Client: This site on 6-carboxy-5,6,7,8-tetrahydropterin synthase features a loop tyrosine, and I have a nanobody directed at it.

Target: MYAVEVRDHIMIAHSFKGAVFGPAQALHGATFVIDAAIMADTLDANAVVVDIGRAHEVLKGVLEPLNYKNLDTIPELAGKNTTTEFLTRHVYDRLAEAARDGKLGREGRDLKAIRVTISESHLARAWYEAPLWPGA

Starting nanobody: ELQLVESGGGLVQAGGSLTVSCAASGFTLSDYNVGWSRQAPGKERELVAAIEIDGATHYADTVKGRFTISRDNAKNTLYLQMNSLKPEDTAMYYCAKIDINGKGFTYYWGQGTQVTVSG

Co-folded model of the target and the binder:
Amino acid sequence: MYAVEVRDHIMIAHSFKGAVFGPAQALHGATFVIDAAIMADTLDANAVVVDIGRAHEVLKGVLEPLNYKNLDTIPELAGKNTTTEFLTRHVYDRLAEAARDGKLGREGRDLKAIRVTISESHLARAWYEAPLWPGA
Amino acid sequence: ELQLVESGGGLVQAGGSLTVSCAASGFTLSDYNVGWSRQAPGKERELVAAIEIDGATHYADTVKGRFTISRDNAKNTLYLQMNSLKPEDTAMYYCAKIDINGKGFTYYWGQGTQVTVSG
């Protein structure tokens, strides 16, 4: 299948609950790099998966509520451990909704899957990948 | 010695425009994430705009589309152009050097410049 991937970043602060997290239980800052891959079995009439400008705009819009925030203070995230893994699914869910609604500039049914990768440093990253249309 | 000196504040009528500036010394603005925060009476300080080393910009929802951050690297000066000003924009405006580190966000502030929006 084909994929087009776009990249952005956010700057956040957060803290984790649980002794397993050690020093990360205290408030700490991070810069996360986000890669969003949009996947399809076919190219469109312009020989692209989706327009990369549109994909960047959608990704930026999904990330904007998180950027320069203490994630512990965001109501829908409050009380949750906002690990890199957790955030991949959070971003995926919002991108997937936009894709299904055609906001990437292509019919959502023409798109197959999205993979969101978040790098917390150049040494570690996590990803979540799922089909846009489960059961297909 | 790190110094940030804000200027250009004043009284302006609602719907008006104002530019505030920040002269930096002791460091090069383009080597850091820098920005503008504001504090209204009785409220917490809030980040309203940031410009990053690579030129990427961030704006708070309350000012997006009305404010523009920029920098002049030759003058080592940061600017905030404020358009369509509202009474709720009344605050002390602070220039900041912004560090993201193991304690979260760390801000190094100037003394601030007062912006008052009437009407």
């Amino acid at each position: 299948m084909y994929a087009v991937e776009v990249r952005d970043h956010i700057m956040i602060a957060h803290s984790f609950k649980g002794a397993v997290f050690g020093p990360a239980q205290a408030l700490h800052g991070a810069t996360f790099v986000i890669d969003a891959a949009i996947m399809a079995d076919t190219l469109d009439a312009n020989a692209v998966v989706v327009d990369i400008g549109r994909a960047h705009e959608v990704l930026k819009g999904v990330l904007e509520p998180l950027n320069y925030k203490n994630l512990d203070t965001i109501p829908e995230l409050a009380g949750k451990n906002t690990t890199t893994e957790f955030l991949t699914r959070h971003v995926y869910d919002r991108l997937a909704e936009a894709a299904r609604d055609g906001k990437l500039g292509r019919e959502g049914r023409d798109l197959k899957a999205i993979r969101v990768t978040i790098s917390e440093s150049h040494l570690a990253r996590a990803w979540y990948e799922a089909p846009l249309w489960p059961g297909a | 010695e790190l110094q940030l000196v804000e200027s250009g504040g004043g009284l302006v009528q609602a719907g008006g425009s104002l530019t505030v500036s920040c002269a930096a010394s002791g460091f090069t603005l383009s080597d850091y994430n820098v920005g503008w925060s504001r504090q209204a009476p009785g409220k917490e300080r809030e980040l309203v705009a940031a410009i990053e080393i690579d030129g990427a910009t961030h704006y708070a929802d309350t000012v997006k589309g009305r404010f523009t951050i920029s920098r002049d690297n030759a003058k080592n000066t940061l600017y905030l152009q404020m358009n369509s000003l509202k009474p709720e924009d009344t605050a002390m405006y602070y220039c900041a050097k912004i560090d993201i580190n193991g304690k979260g966000f760390t801000y190094y502030w100037g003394q601030g410049t007062q912006v008052t929006v009437s009407g």

Consultant: That is target Tyr68, numbering sequentially along each chain rather than by an antibody scheme. Binder Leu47, Ala50, Glu52, His58 and Phe105 surround it. Every structure and binding effect here is a computed estimate, plausible but unmeasured. Each mutation is judged against the template, the best design so far.

Client: What does K103Q in CDR3 do?

Consultant: Predicted binding is about unchanged, so the template stays. The lysine only grazes target Leu27, His28 and Gly29, and glutamine grazes the first two, suggesting the charge matters little.

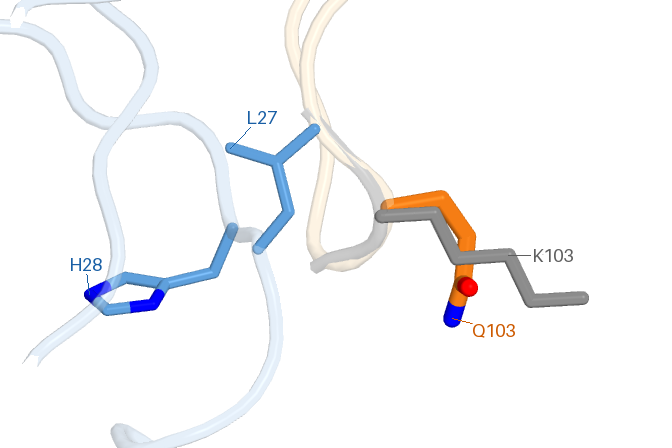
K103Q near target Leu27 and His28, with the old side chain gray, the new one orange and target residues blue. In every panel, a dashed line is a polar contact in that particular model; the description keeps to bonds found in a majority of the models.

Client: And A56Y in CDR2?

Consultant: It is predicted to bind better and becomes the template. Alanine hardly reaches target His9, whereas tyrosine lies against Asp8 and His9 and hydrogen-bonds to Asp8. The ring probably bridges a gap to that strand and brings its hydroxyl within reach.

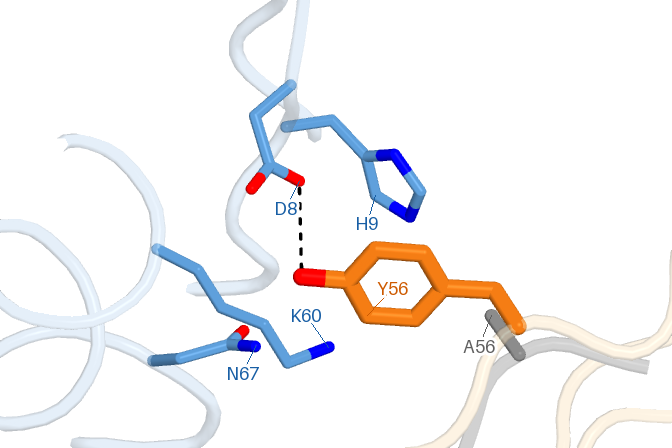
A56Y with target Asp8, His9, Lys60 and Asn67.

Client: What about F105D in CDR3?

Consultant: The calculation strongly disfavors it. Phenylalanine nestles among target Met11, Ile12, Ala13, Tyr68 and Lys69; with aspartate, no reliable binding arrangement emerges. Burying a carboxylate in this largely nonpolar pocket is probably costly.

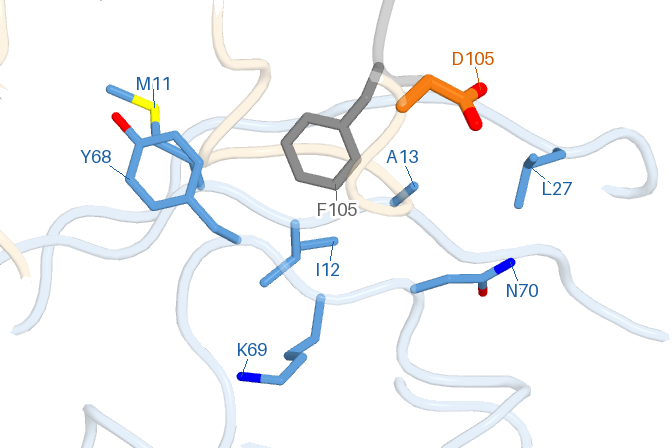
F105D laid onto the template's pose, with target Met11, Ile12, Ala13, Tyr68 and Lys69.

Client: And the opposite charge, F105R?

Consultant: That design is also predicted to bind far worse. Replacing the same ring contacts again leaves the nanobody's placement uncertain, so the pocket seems to resist either charge.

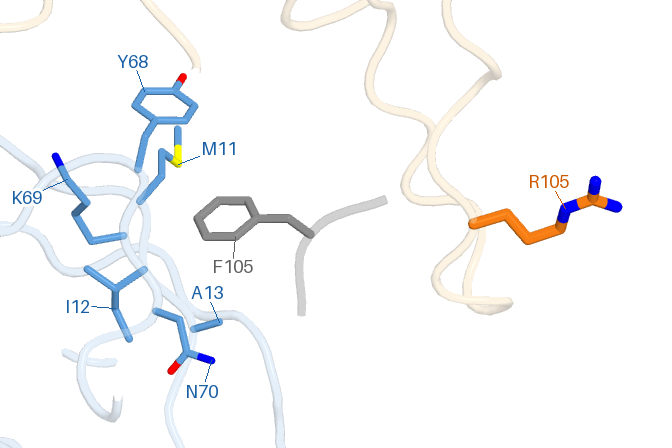
F105R laid onto the template's pose, with target Met11, Ile12, Ala13, Tyr68 and Lys69.

Client: How does E52S in CDR2 fare?

Consultant: It is predicted to bind worse. Glutamate hydrogen-bonds to target His9 and Tyr68, while serine only brushes them and Met11, apparently too short to bond. Binder Tyr56 also loses its hydrogen bond to target Asp8.

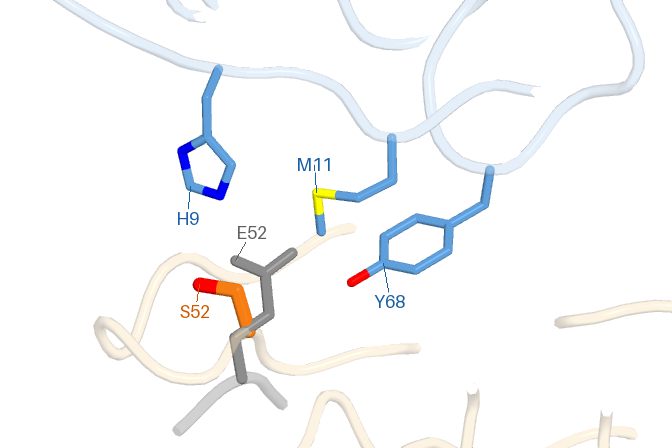
E52S with target His9, Met11 and Tyr68.

Client: What happens with F105I?

Consultant: The calculation favors it, making it the new template. Of phenylalanine's target partners, isoleucine keeps Ile12 and Tyr68. Its branched shape may fit more comfortably, though the reduced contacts alone do not explain the gain.

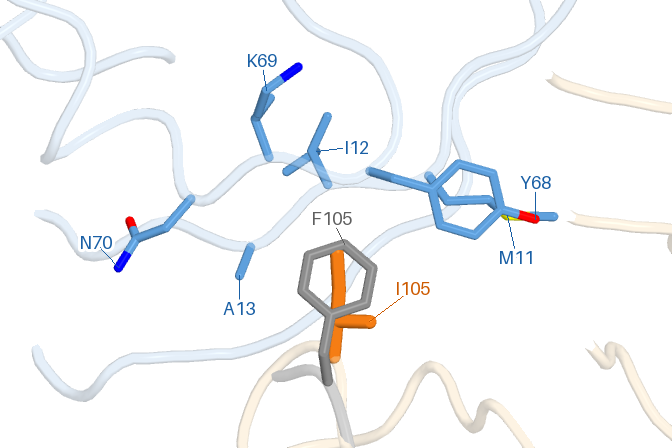
F105I with target Met11, Ile12, Ala13, Tyr68 and Lys69.

Client: And next door, G104E?

Consultant: Predicted binding is far worse. Glycine lightly touches target Ala13, Leu27, His28 and Gly29, and the glutamate design finds no convincing placement. There may be no room for a side chain, or the loop may need glycine's backbone freedom.

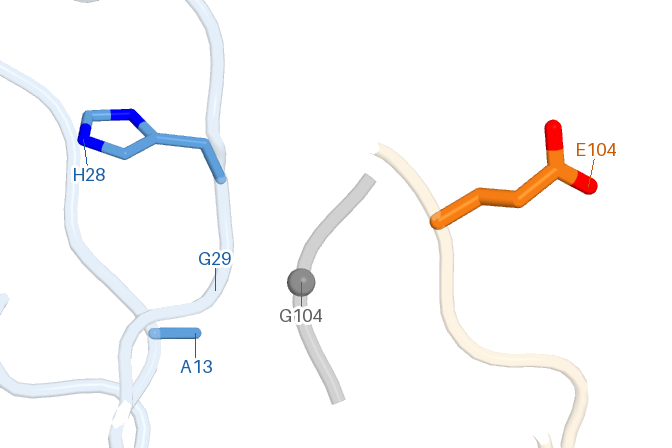
G104E laid onto the template's pose, with target Ala13, His28 and Gly29.

Client: What of Y107E, further along CDR3?

Consultant: It is heavily disfavored by the calculation. The tyrosine only skims target Tyr68, yet with glutamate the complex becomes uncertain. So faint a contact explains little; perhaps the ring supports CDR3 itself.

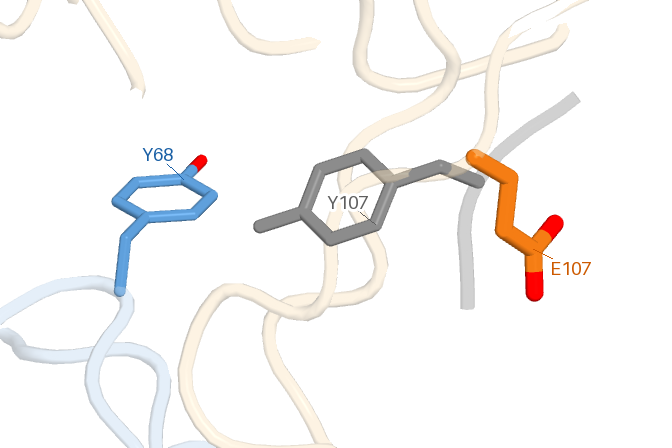
Y107E laid onto the template's pose, with target Tyr68.

Client: Does Y59N in CDR2 change anything?

Consultant: The calculation is essentially indifferent, and the template stands. Tyrosine has no stable target contact and asparagine merely brushes target Glu64, which fits a peripheral position.

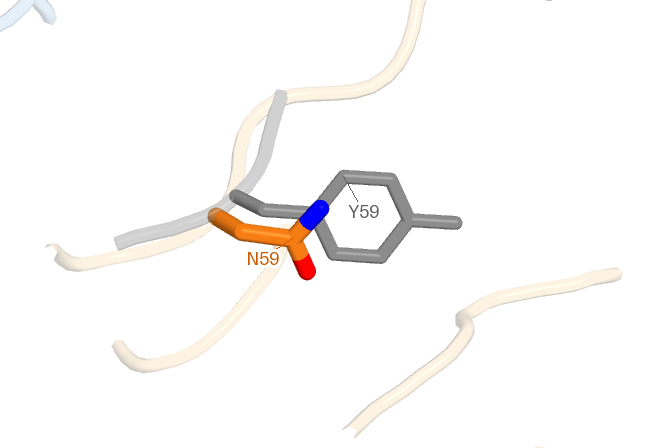
Y59N, with no target residue close enough to draw.

Client: How about I105V?

Consultant: It is predicted to bind far worse. Valine keeps target Tyr68 but trades Ile12 for Lys69. Binder Lys64 loses its salt bridge to target Glu64, and binder Asn101 its backbone hydrogen bond to target Gly29. Binder Ile100 exchanges target Ala30 for Tyr68, while binder Glu52 gains contact with target Met11. Removing a single carbon seems to shift the whole interface.

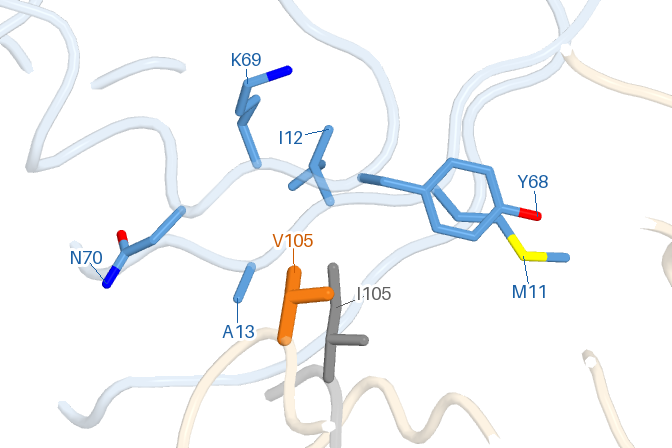
I105V with target Met11, Ile12, Ala13, Tyr68 and Lys69.

Client: And I105Y?

Consultant: The calculation strongly disfavors it. Isoleucine's fit against target Ile12 and Tyr68 gives way to an unreliable complex. Since phenylalanine is tolerated, the likely trouble is the hydroxyl's added length and polarity.

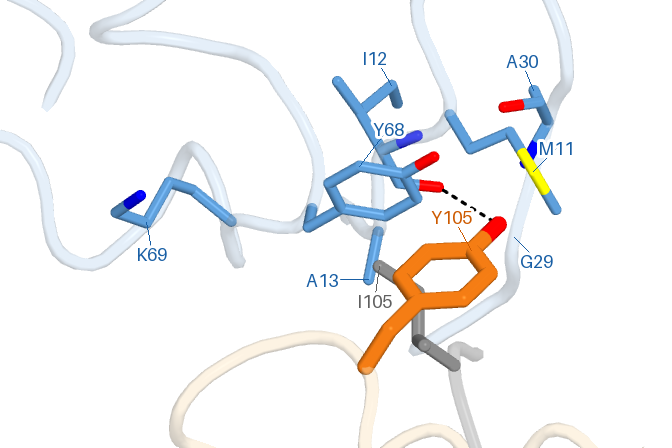
I105Y with target Met11, Ile12, Ala13, Gly29, Ala30, Tyr68 and Lys69.

Client: What does G102Q in CDR3 do?

Consultant: It is predicted to bind about equally well, so the template keeps glycine. Both residues just graze target Leu27, His28 and Gly29, suggesting that glutamine finds room but nothing to grip.

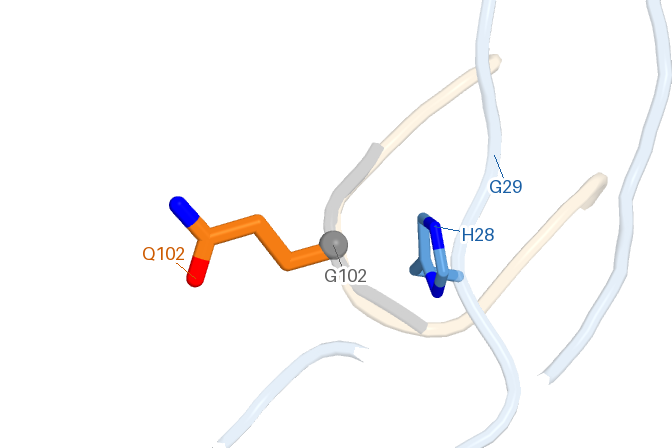
G102Q with target His28 and Gly29.

Client: And I98Y, early in CDR3?

Consultant: That design is predicted to bind far worse. Isoleucine rests against target Tyr68, while tyrosine yields no dependable arrangement. The larger ring probably crowds this spot.

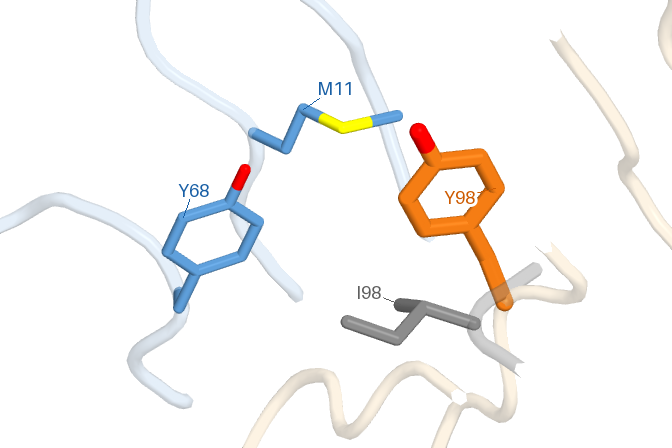
I98Y with target Met11 and Tyr68.

Client: What about L29F in CDR1?

Consultant: It is favored by the calculation and joins the template. Neither residue makes lasting contact with the target, so contacts do not explain this. Phenylalanine might steady the nanobody's loops from within.

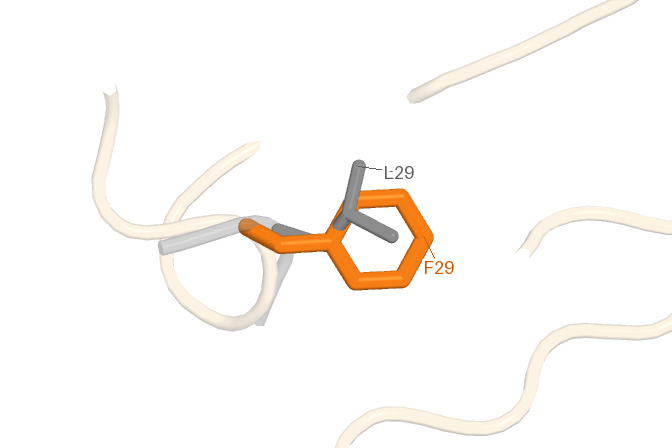
L29F, with no target residue close enough to draw.

Client: How does I100Y in CDR3 fare?

Consultant: Predicted binding is far worse. Isoleucine sits against target Met11, Gly29 and Ala30, and with tyrosine the nanobody cannot be placed confidently. So near the target's backbone, a long, rigid side chain probably does not fit.

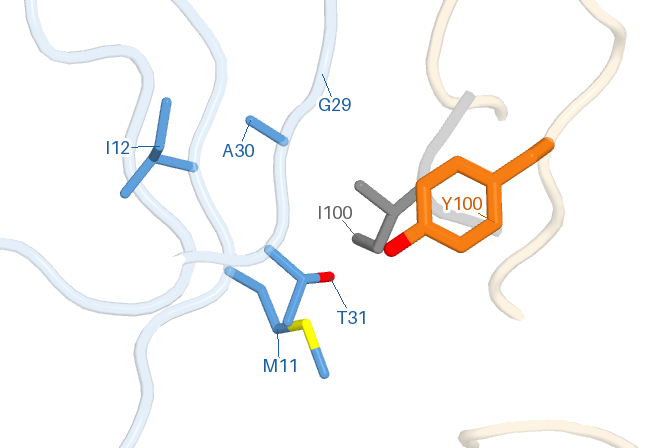
I100Y laid onto the template's pose, with target Met11, Ile12, Gly29, Ala30 and Thr31.

Client: Which design comes out best overall?

Consultant: A56Y/F105I/L29F, which is predicted to bind far better than the start, with a confidently modelled interface.

Its sequence: ELQLVESGGGLVQAGGSLTVSCAASGFTFSDYNVGWSRQAPGKERELVAAIEIDGYTHYADTVKGRFTISRDNAKNTLYLQMNSLKPEDTAMYYCAKIDINGKGITYYWGQGTQVTVSG

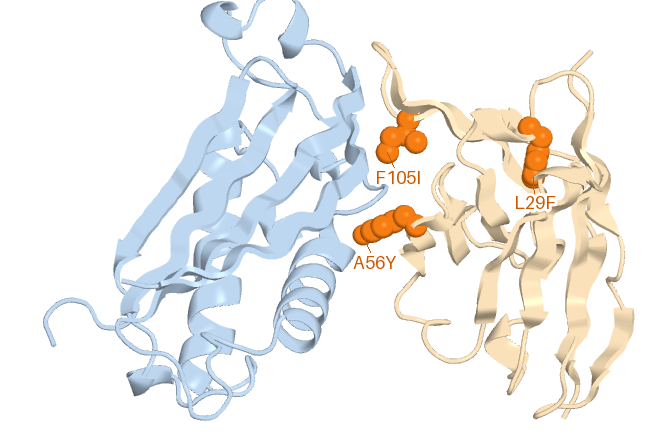
The final complex, with the target pale blue, the binder pale orange and side chains differing from the start as orange spheres.

Client: So what does this target want from a binder?

Consultant: The predictions favor enclosing target Tyr68 with binder Leu47, Ala50, His58, Ile98 and Ile105, while binder Ile100 covers target Met11, Gly29 and Ala30. Position 105 appears to need a nonpolar side chain of closely matched size: isoleucine first, then phenylalanine, with valine too small.

Around that core, they favor polar groups with reach. In the final model, binder Glu52 hydrogen-bonds to target His9 and Tyr68, and binder Tyr56 to target Asp8 and Lys60. Backbone hydrogen bonds link binder Thr57 and Asn101 to target Lys60 and Gly29, respectively, and binder Lys64 pairs with target Glu64. Away from the interface, phenylalanine is preferred at binder position 29.

In the binder, the predictions argue against charge at 105, tyrosine at 98, 100 or 105, glutamate at 104 or 107, and shortening Glu52 to serine.